Designing an antibody Fv against a bacterial NIPSNAP domain-containing protein

The target, a bacterial NIPSNAP domain-containing protein (residues unprefixed): MIYDHRTYTCRPGTIRKHLTLYGEHGFDVQRRHLGEPIVYGAVETGDVNSYVHIWCYDDAADRAARRAALAADPEWQVYLKRSAEAGYLVSQVNQLLAPVPFFTPKRG

The starting Fv (heavy chain H:, light chain L:, each numbered sequentially): VH: QVQLVQSGAEVKKPGASVKVSCKASGYTSTSYDIHWVRQAPGQGLEWMGRIYIDEHVAKYAPRLQDRVTMTRDTSTSTVYMELSSLRSEDTAVYYCARLSHLDPNYWGQGTTVTVSS VL: DVVMTQSPLSLPVTLGQPASISCKSSQSFLSSVHHIPINWFQQRPGQSPRRLIYEVSTRDSGVPDRFSGSGSGTDFTLKISRVEAEDVGVYYCMQSVQGPSTFGQGTRLEIK

Structure prediction before any mutation:
Amino acid sequence: MIYDHRTYTCRPGTIRKHLTLYGEHGFDVQRRHLGEPIVYGAVETGDVNSYVHIWCYDDAADRAARRAALAADPEWQVYLKRSAEAGYLVSQVNQLLAPVPFFTPKRG
Amino acid sequence: QVQLVQSGAEVKKPGASVKVSCKASGYTSTSYDIHWVRQAPGQGLEWMGRIYIDEHVAKYAPRLQDRVTMTRDTSTSTVYMELSSLRSEDTAVYYCARLSHLDPNYWGQGTTVTVSS
Amino acid sequence: DVVMTQSPLSLPVTLGQPASISCKSSQSFLSSVHHIPINWFQQRPGQSPRRLIYEVSTRDSGVPDRFSGSGSGTDFTLKISRVEAEDVGVYYCMQSVQGPSTFGQGTRLEIK
């Protein structure tokens, strides 16, 4: 099991518009391929133009397969096109995490 | 001003198909989607699906996905909703609509489809 | 699917009096920082629906300020502070948080 912890940063003043765009066009198709995220939240303190989402995979091969299926989905391509045209996102960072033996996150 | 104009009323027999058109005018961009919502007599509103104008991509309500097809003709700014294998319970007014979280909404005038033996 | 349950289904109101329509979702929608895409629509007799409220509480353009929306979690409310004759019609809530988008059953507002 691996976690993919992702932090995306929007241009100041645009995060609400970006998350609206993502919710309308991107979240359902992403969830269909990647499963339920462990965490999906906007940063309330600190870098408030950022949001965090964490995905869980069985292993690196599972991550590669699910991400390839997502990338091939035409609905996801519509979201990517709309997001690129809007220009709200300015950066994306990820970290792959290994689970620790004493904790299992809730899956909703 | 955005305006959505739908095709006229249809009378169909069970087992037939119906195709309703929706012509959009007043849009300055091709980056939009059109939703279809129906209303059976005396009943509430039911979301049927959506189609993106700038891509051949549609999403359908799970209850209808085996019978509904949505298409578009960008050269005429027209979208189409086709419902096959019609049943009497498909008798309804069919609306096309621009439904956005933040942008203005627009609704077509409605198209009455009657399915009768 | 997310089920949206409205109450009451029939709402007779005296002109000038307040009206309140409840909409309850089968799933909780909580956010302190983001849109909750809960919309309210009005359908006057013989007309297409029109949006009154979006994002729980934001009035659409041209909607009188006697209409207000509120709520969080599972419970959302449309209020009319003073009902006027032109307010007769059917009111629907709609969620667009999870596909498919779903409507409440509608509340018929009538002048008694």

None of these binders has been made or assayed, so every structure and binding effect is a computed prediction.

1. In CDR-H2, H:R50 forms a salt bridge with E75 and hydrogen-bonds to the E24 backbone. What does H:R50→S do? Prediction: Affinity falls, and the starting design remains the template. No reliable binding arrangement emerges, but serine is presumably too short to replace either link.

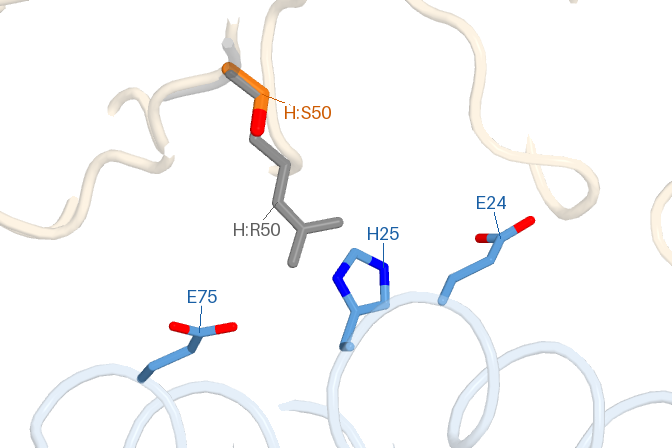
H:R50→S near E24, H25 and E75, with the old side chain gray, the new one orange and target residues blue. Each close-up shows one of several predicted models, with close polar atoms joined by dashes; only those that persist from model to model count as bonds in the text.

2. L:V33 in CDR-L1 grazes A42 and E44. How does the larger side chain of L:V33→Y fare? Prediction: The change is tolerated, though not adopted. Tyrosine rests against E44 while L:E55 loses its salt bridge to R16, and the two effects may cancel.

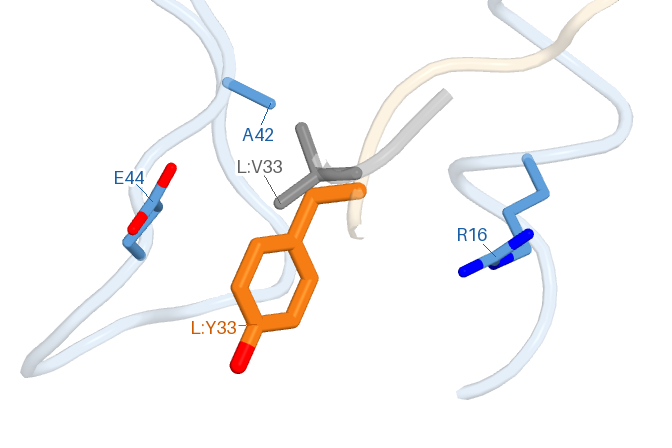
L:V33→Y with target residues R16, A42 and E44.

3. H:Y52 in CDR-H2 hydrogen-bonds to H25 and lies against H25, V78 and R82. H:H101 in CDR-H3 contacts T20 and E24, hydrogen-bonding to the latter through backbone and side chain. What follows from H:Y52→N with H:H101→Y? Prediction: The pair is very damaging, and the Fv cannot be placed with confidence. Losing the ring at H:52 is a plausible cause, but neither change is isolated.

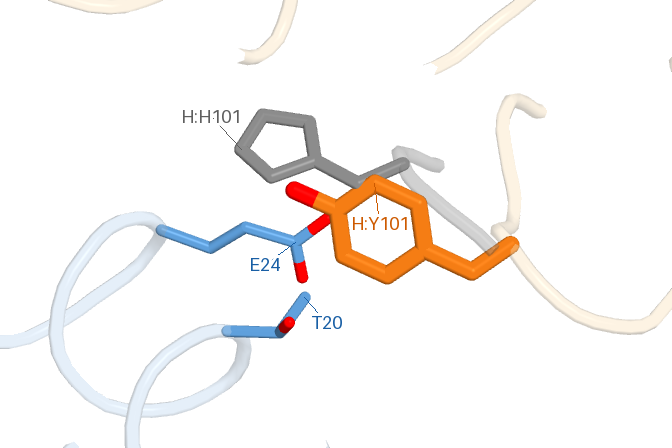
H:H101→Y overlaid on the template's pose, beside T20 and E24.

4. H:S31 in CDR-H1 hydrogen-bonds to E85. What if H:S31→K adds a positive charge? Prediction: Affinity holds about level, and the template stays. Lysine lies along E85 and forms a salt bridge with it, perhaps offset by the lost bridge between H:D54 and K81.

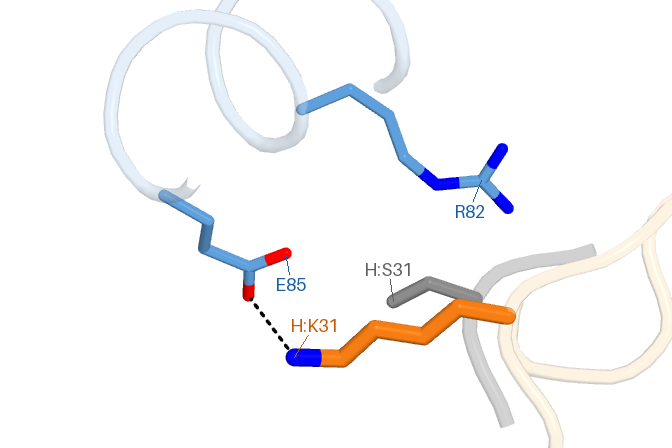
H:S31→K beside the target's R82 and E85.

5. L:H35 in CDR-L1 contacts R16 and T20, hydrogen-bonding to T20, while L:S101 in CDR-L3 has no lasting target contact. What comes of L:H35→P with L:S101→Y? Prediction: Affinity rises sharply, and this design becomes the template. Proline rests on R16, tyrosine brushes E24, and H:S100 gains a hydrogen bond to E24. Meanwhile H:H101 leaves T20, and L:E55 loses its bridge to R16. The loops may settle more favorably, though neither change can be credited alone.

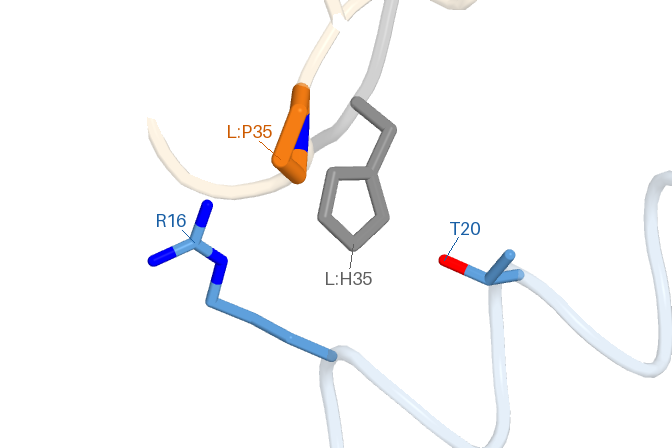
L:H35→P with target residues R16 and T20.

6. H:S100 in CDR-H3 now hydrogen-bonds to E24. How does H:S100→I compare? Prediction: Affinity falls steeply. Isoleucine presses against E24 without bonding to it, and H:L102 loses contact with K17. The carboxylate probably prefers a small hydrogen-bond donor to a hydrocarbon neighbor.

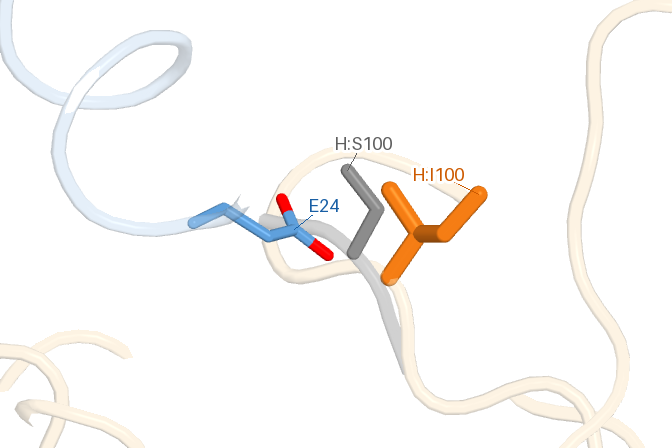
H:S100→I next to the target's E24.

7. H:L102 in CDR-H3 nestles against K17, T20 and L21 on a target helix. What is the effect of H:L102→H? Prediction: It is damaging. Histidine only skims T20. Although H:H101 gains contact with E24, hydrogen bonds vanish from H:S31 to E85, H:Y32 to R82 and H:S100 to E24. A polar ring seems to fit this patch less well than leucine.

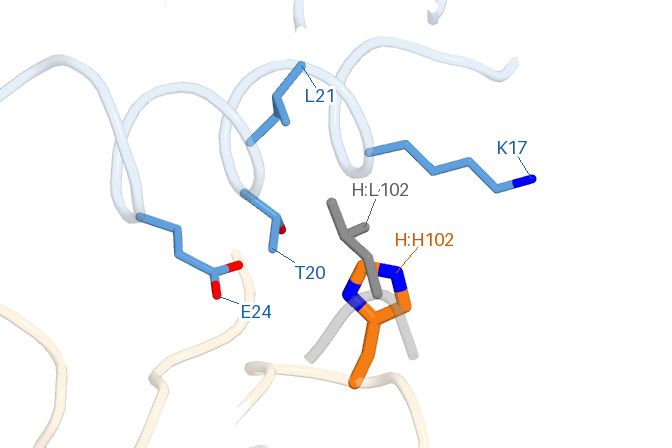
H:L102→H among K17, T20, L21 and E24.

8. H:S100 hydrogen-bonds to E24, which L:Y101 touches lightly. What happens with H:S100→N and L:Y101→Q together? Prediction: Affinity falls a long way. Asparagine merely grazes E24 and H25, and glutamine finds no stable partner. H:H101 regains T20, but L:G99 loses its backbone bond to D28, and H:D54 nears the like-charged E85. The missing serine bond may contribute, although the two changes cannot be separated.

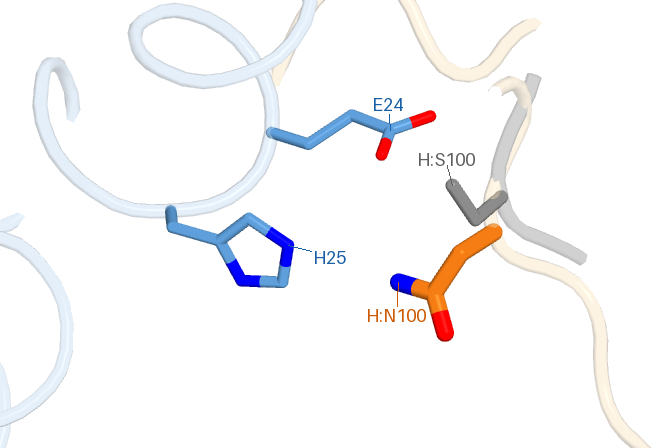
H:S100→N with target residues E24 and H25.

9. What if H:L102→D puts a carboxylate where leucine meets K17, T20 and L21? Prediction: Affinity falls. Aspartate makes no lasting contact, even with the positive K17, and H:S100 loses its bond to E24. This suggests that the site rewards nonpolar packing over charge.

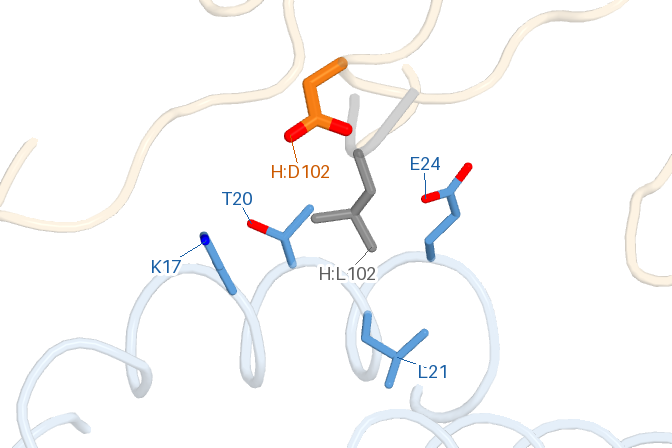
H:L102→D near K17, T20, L21 and E24.

10. The backbone of L:G99 in CDR-L3 hydrogen-bonds to D28. How does L:G99→D fare? Prediction: The change is severely damaging. The modelled complex is too uncertain to read contacts from, but repulsion between the new aspartate and D28 is a reasonable guess.

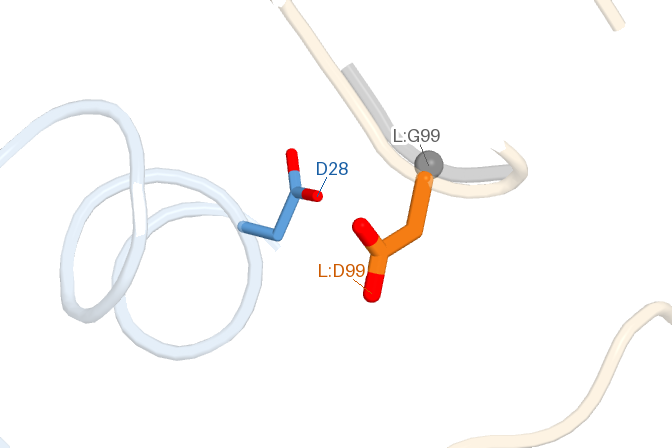
L:G99→D superimposed on the template's pose, next to D28.

11. H:Y52 bonds to H25 and sits against H25, V78 and R82. What does the larger ring of H:Y52→W do? Prediction: Affinity is essentially unchanged, and the template keeps tyrosine. Tryptophan preserves the hydrogen bond and contacts H25, E75 and V78, while H:R50 loses its bridge to E75. One hydrogen-bonding aromatic apparently can stand in for another.

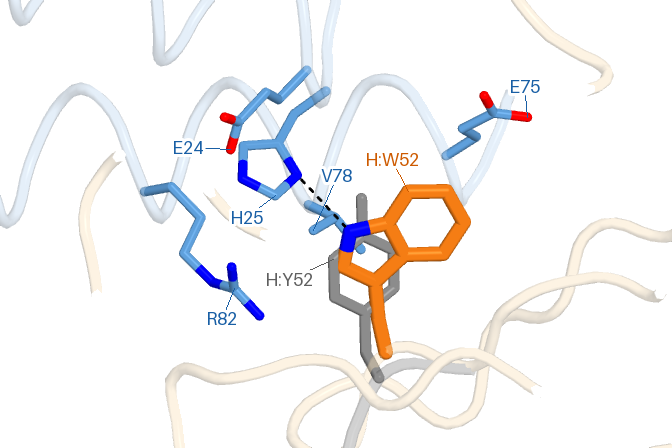
H:Y52→W with E24, H25, E75, V78 and R82.

12. H:L102→G removes the side chain that covers K17, T20 and L21. What results? Prediction: A large fall in affinity follows. Glycine has no steady hold on the target, H:R50 loses its E75 bridge, and L:V33 leaves E44. H:H101 reaches T20, but H:D33 approaches the like-charged E24. Lost packing and a looser loop are likely causes.

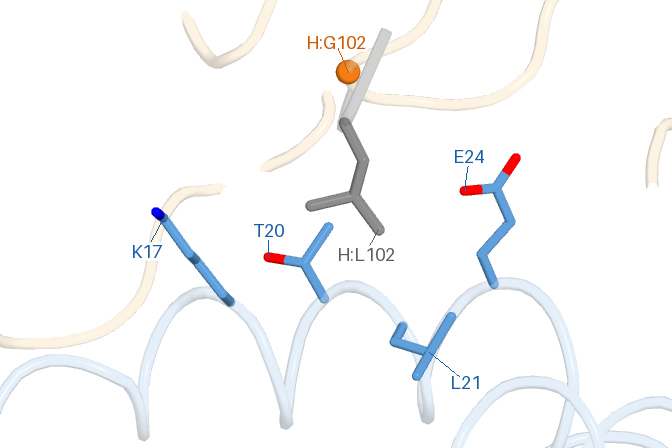
H:L102→G facing K17, T20, L21 and E24.

13. H:K59 in CDR-H2 forms a salt bridge with D28. How does H:K59→H compare? Prediction: It is highly damaging, and no dependable placement of the Fv is found. Shorter and mostly neutral, histidine probably leaves D28 without a positive partner.

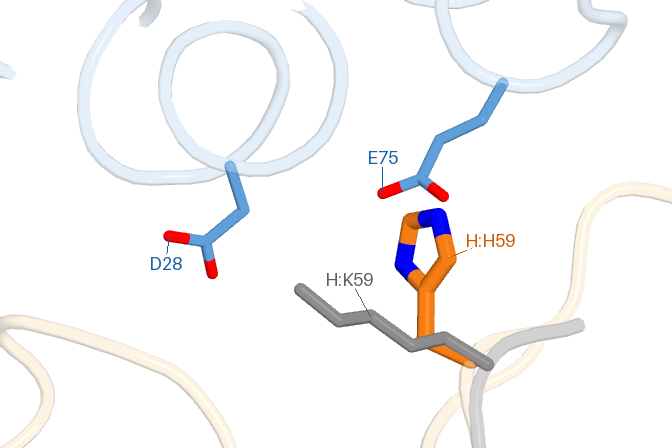
H:K59→H laid onto the template's pose, near D28 and E75.

14. In the template, H:H101 holds E24 through a backbone hydrogen bond. What does H:H101→N do? Prediction: The change is advantageous and enters the template. Asparagine makes the same backbone bond, so the contacts do not explain the gain.

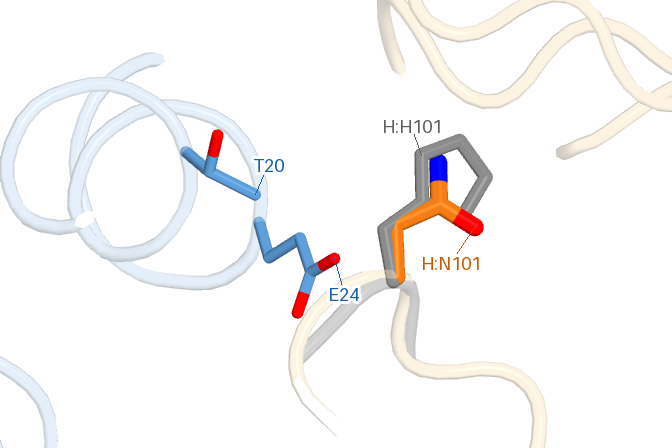
H:H101→N beside the target's T20 and E24.

15. H:S100 bonds to E24, and L:H34 in CDR-L1 lies against R16, L19 and T20. What if both grow, through H:S100→F and L:H34→W? Prediction: Affinity falls heavily. Phenylalanine contacts T20, L21, E24 and H25, tryptophan contacts I15, L19 and A42, and new polar links form elsewhere. Yet E24 loses its hydrogen bonds to H:100 and H:N101 and gains H:D33 as an acidic neighbor. Crowding around E24 may outweigh the added packing, though either change could be responsible.

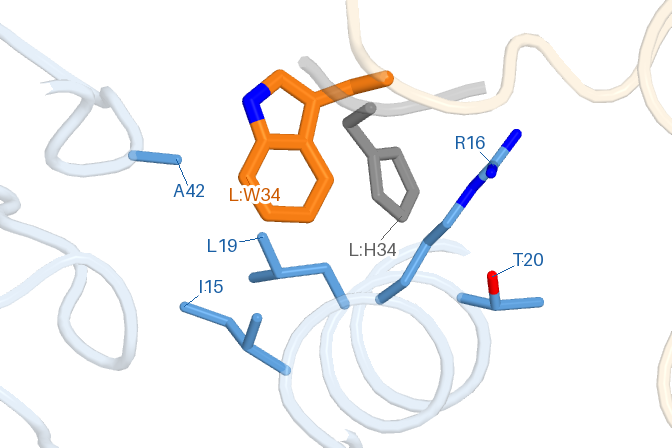
L:H34→W with I15, R16, L19, T20 and A42.

16. H:Y52 engages H25, V78 and R82, while its CDR-H2 neighbor H:D54 forms salt bridges with K81 and R82. What follows from H:Y52→V plus H:D54→S? Prediction: Together they are very damaging. Valine keeps only V78, and serine scarcely reaches K81. H:R50 also loses its E75 bridge, and L:H34 leaves T20. The missing ring and the missing charge may both matter.

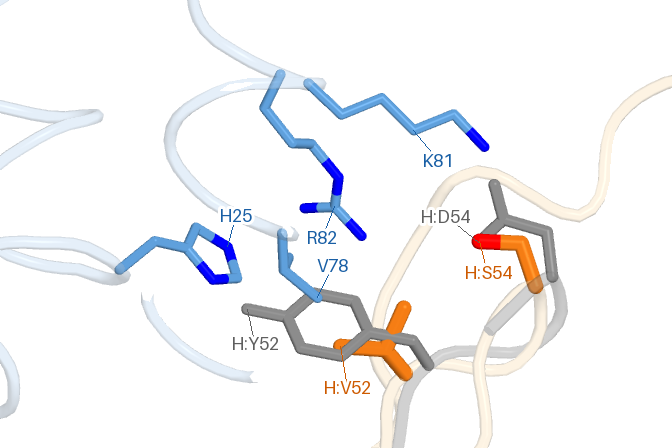
H:Y52→V and H:D54→S near H25, V78, K81 and R82.

17. What about H:Y52→L alone, exchanging the ring that meets H25, V78 and R82 for a branched hydrocarbon? Prediction: Affinity falls sharply. Leucine retains just V78, and at T20 a hydrogen bond from L:E55 appears as the L:H34 contact goes. Hydrophobicity seems insufficient here, since the two side chains that fare well are aromatic and bond to H25.

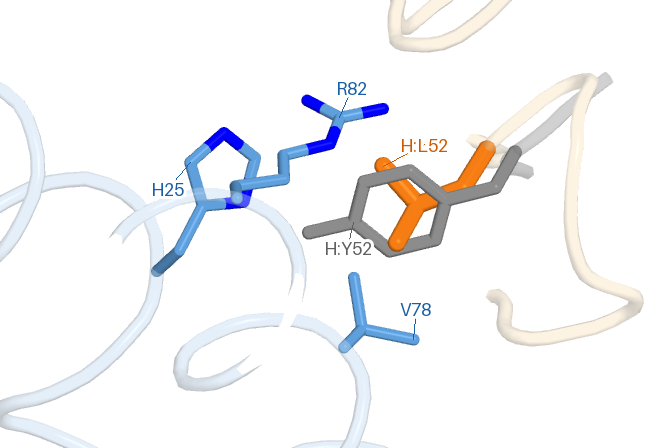
H:Y52→L with target residues H25, V78 and R82.

18. L:G99 meets D28 through a backbone hydrogen bond. What is the effect of L:G99→K? Prediction: Affinity rises, and the template takes the change. Lysine forms a salt bridge with D28 and bonds to the E24 backbone, roles given up by H:K59 and H:R50 respectively. H:K59 now lies near the like-charged R32. Given the opposite result with aspartate, charge complementarity with D28 is the likely reason.

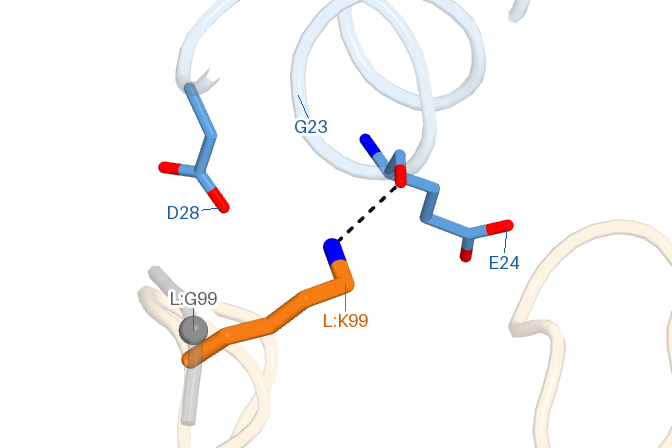
L:G99→K beside G23, E24 and D28.

The best design carries L:H35→P, L:S101→Y, H:H101→N and L:G99→K, with a confidently modelled interface and predicted affinity far above the start: VH: QVQLVQSGAEVKKPGASVKVSCKASGYTSTSYDIHWVRQAPGQGLEWMGRIYIDEHVAKYAPRLQDRVTMTRDTSTSTVYMELSSLRSEDTAVYYCARLSNLDPNYWGQGTTVTVSS VL: DVVMTQSPLSLPVTLGQPASISCKSSQSFLSSVHPIPINWFQQRPGQSPRRLIYEVSTRDSGVPDRFSGSGSGTDFTLKISRVEAEDVGVYYCMQSVQKPYTFGQGTRLEIK

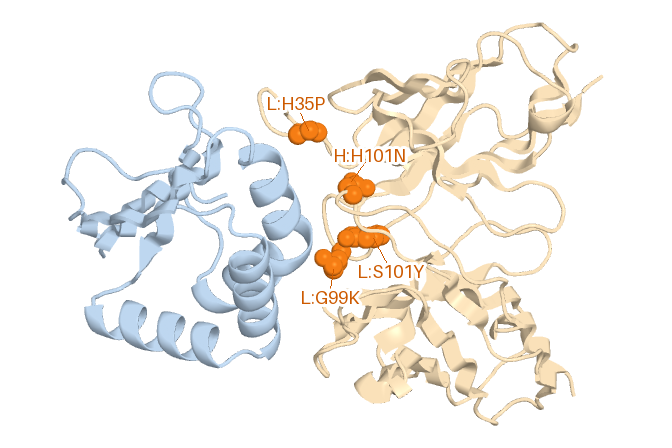
The final complex, with the target pale blue, the binder pale orange and side chains that differ from the start as orange spheres.

The predictions favor a binder that combines snug packing with matched charges along the target's helices. Packing calls for a hydrogen-bonding aromatic at H:52, against H25 and V78, and leucine at H:102, against K17, T20 and L21. Around E24, the preferred residues are a small serine at H:100 and asparagine at H:101. Proline at L:35 and tyrosine at L:101 are supported as a pair.

The favored charges are arginine at H:50 for E75 and a lysine for D28, supplied by H:59 until L:99 takes over. Acidic H:D54 and H:E55 complement the K81 and R82 patch, although neither is varied alone.

The predictions argue against an acid facing D28, bulk at H:100, a non-aromatic residue at H:52, and a polar or absent side chain at H:102. An added contact is expected to bring little when it costs an existing one.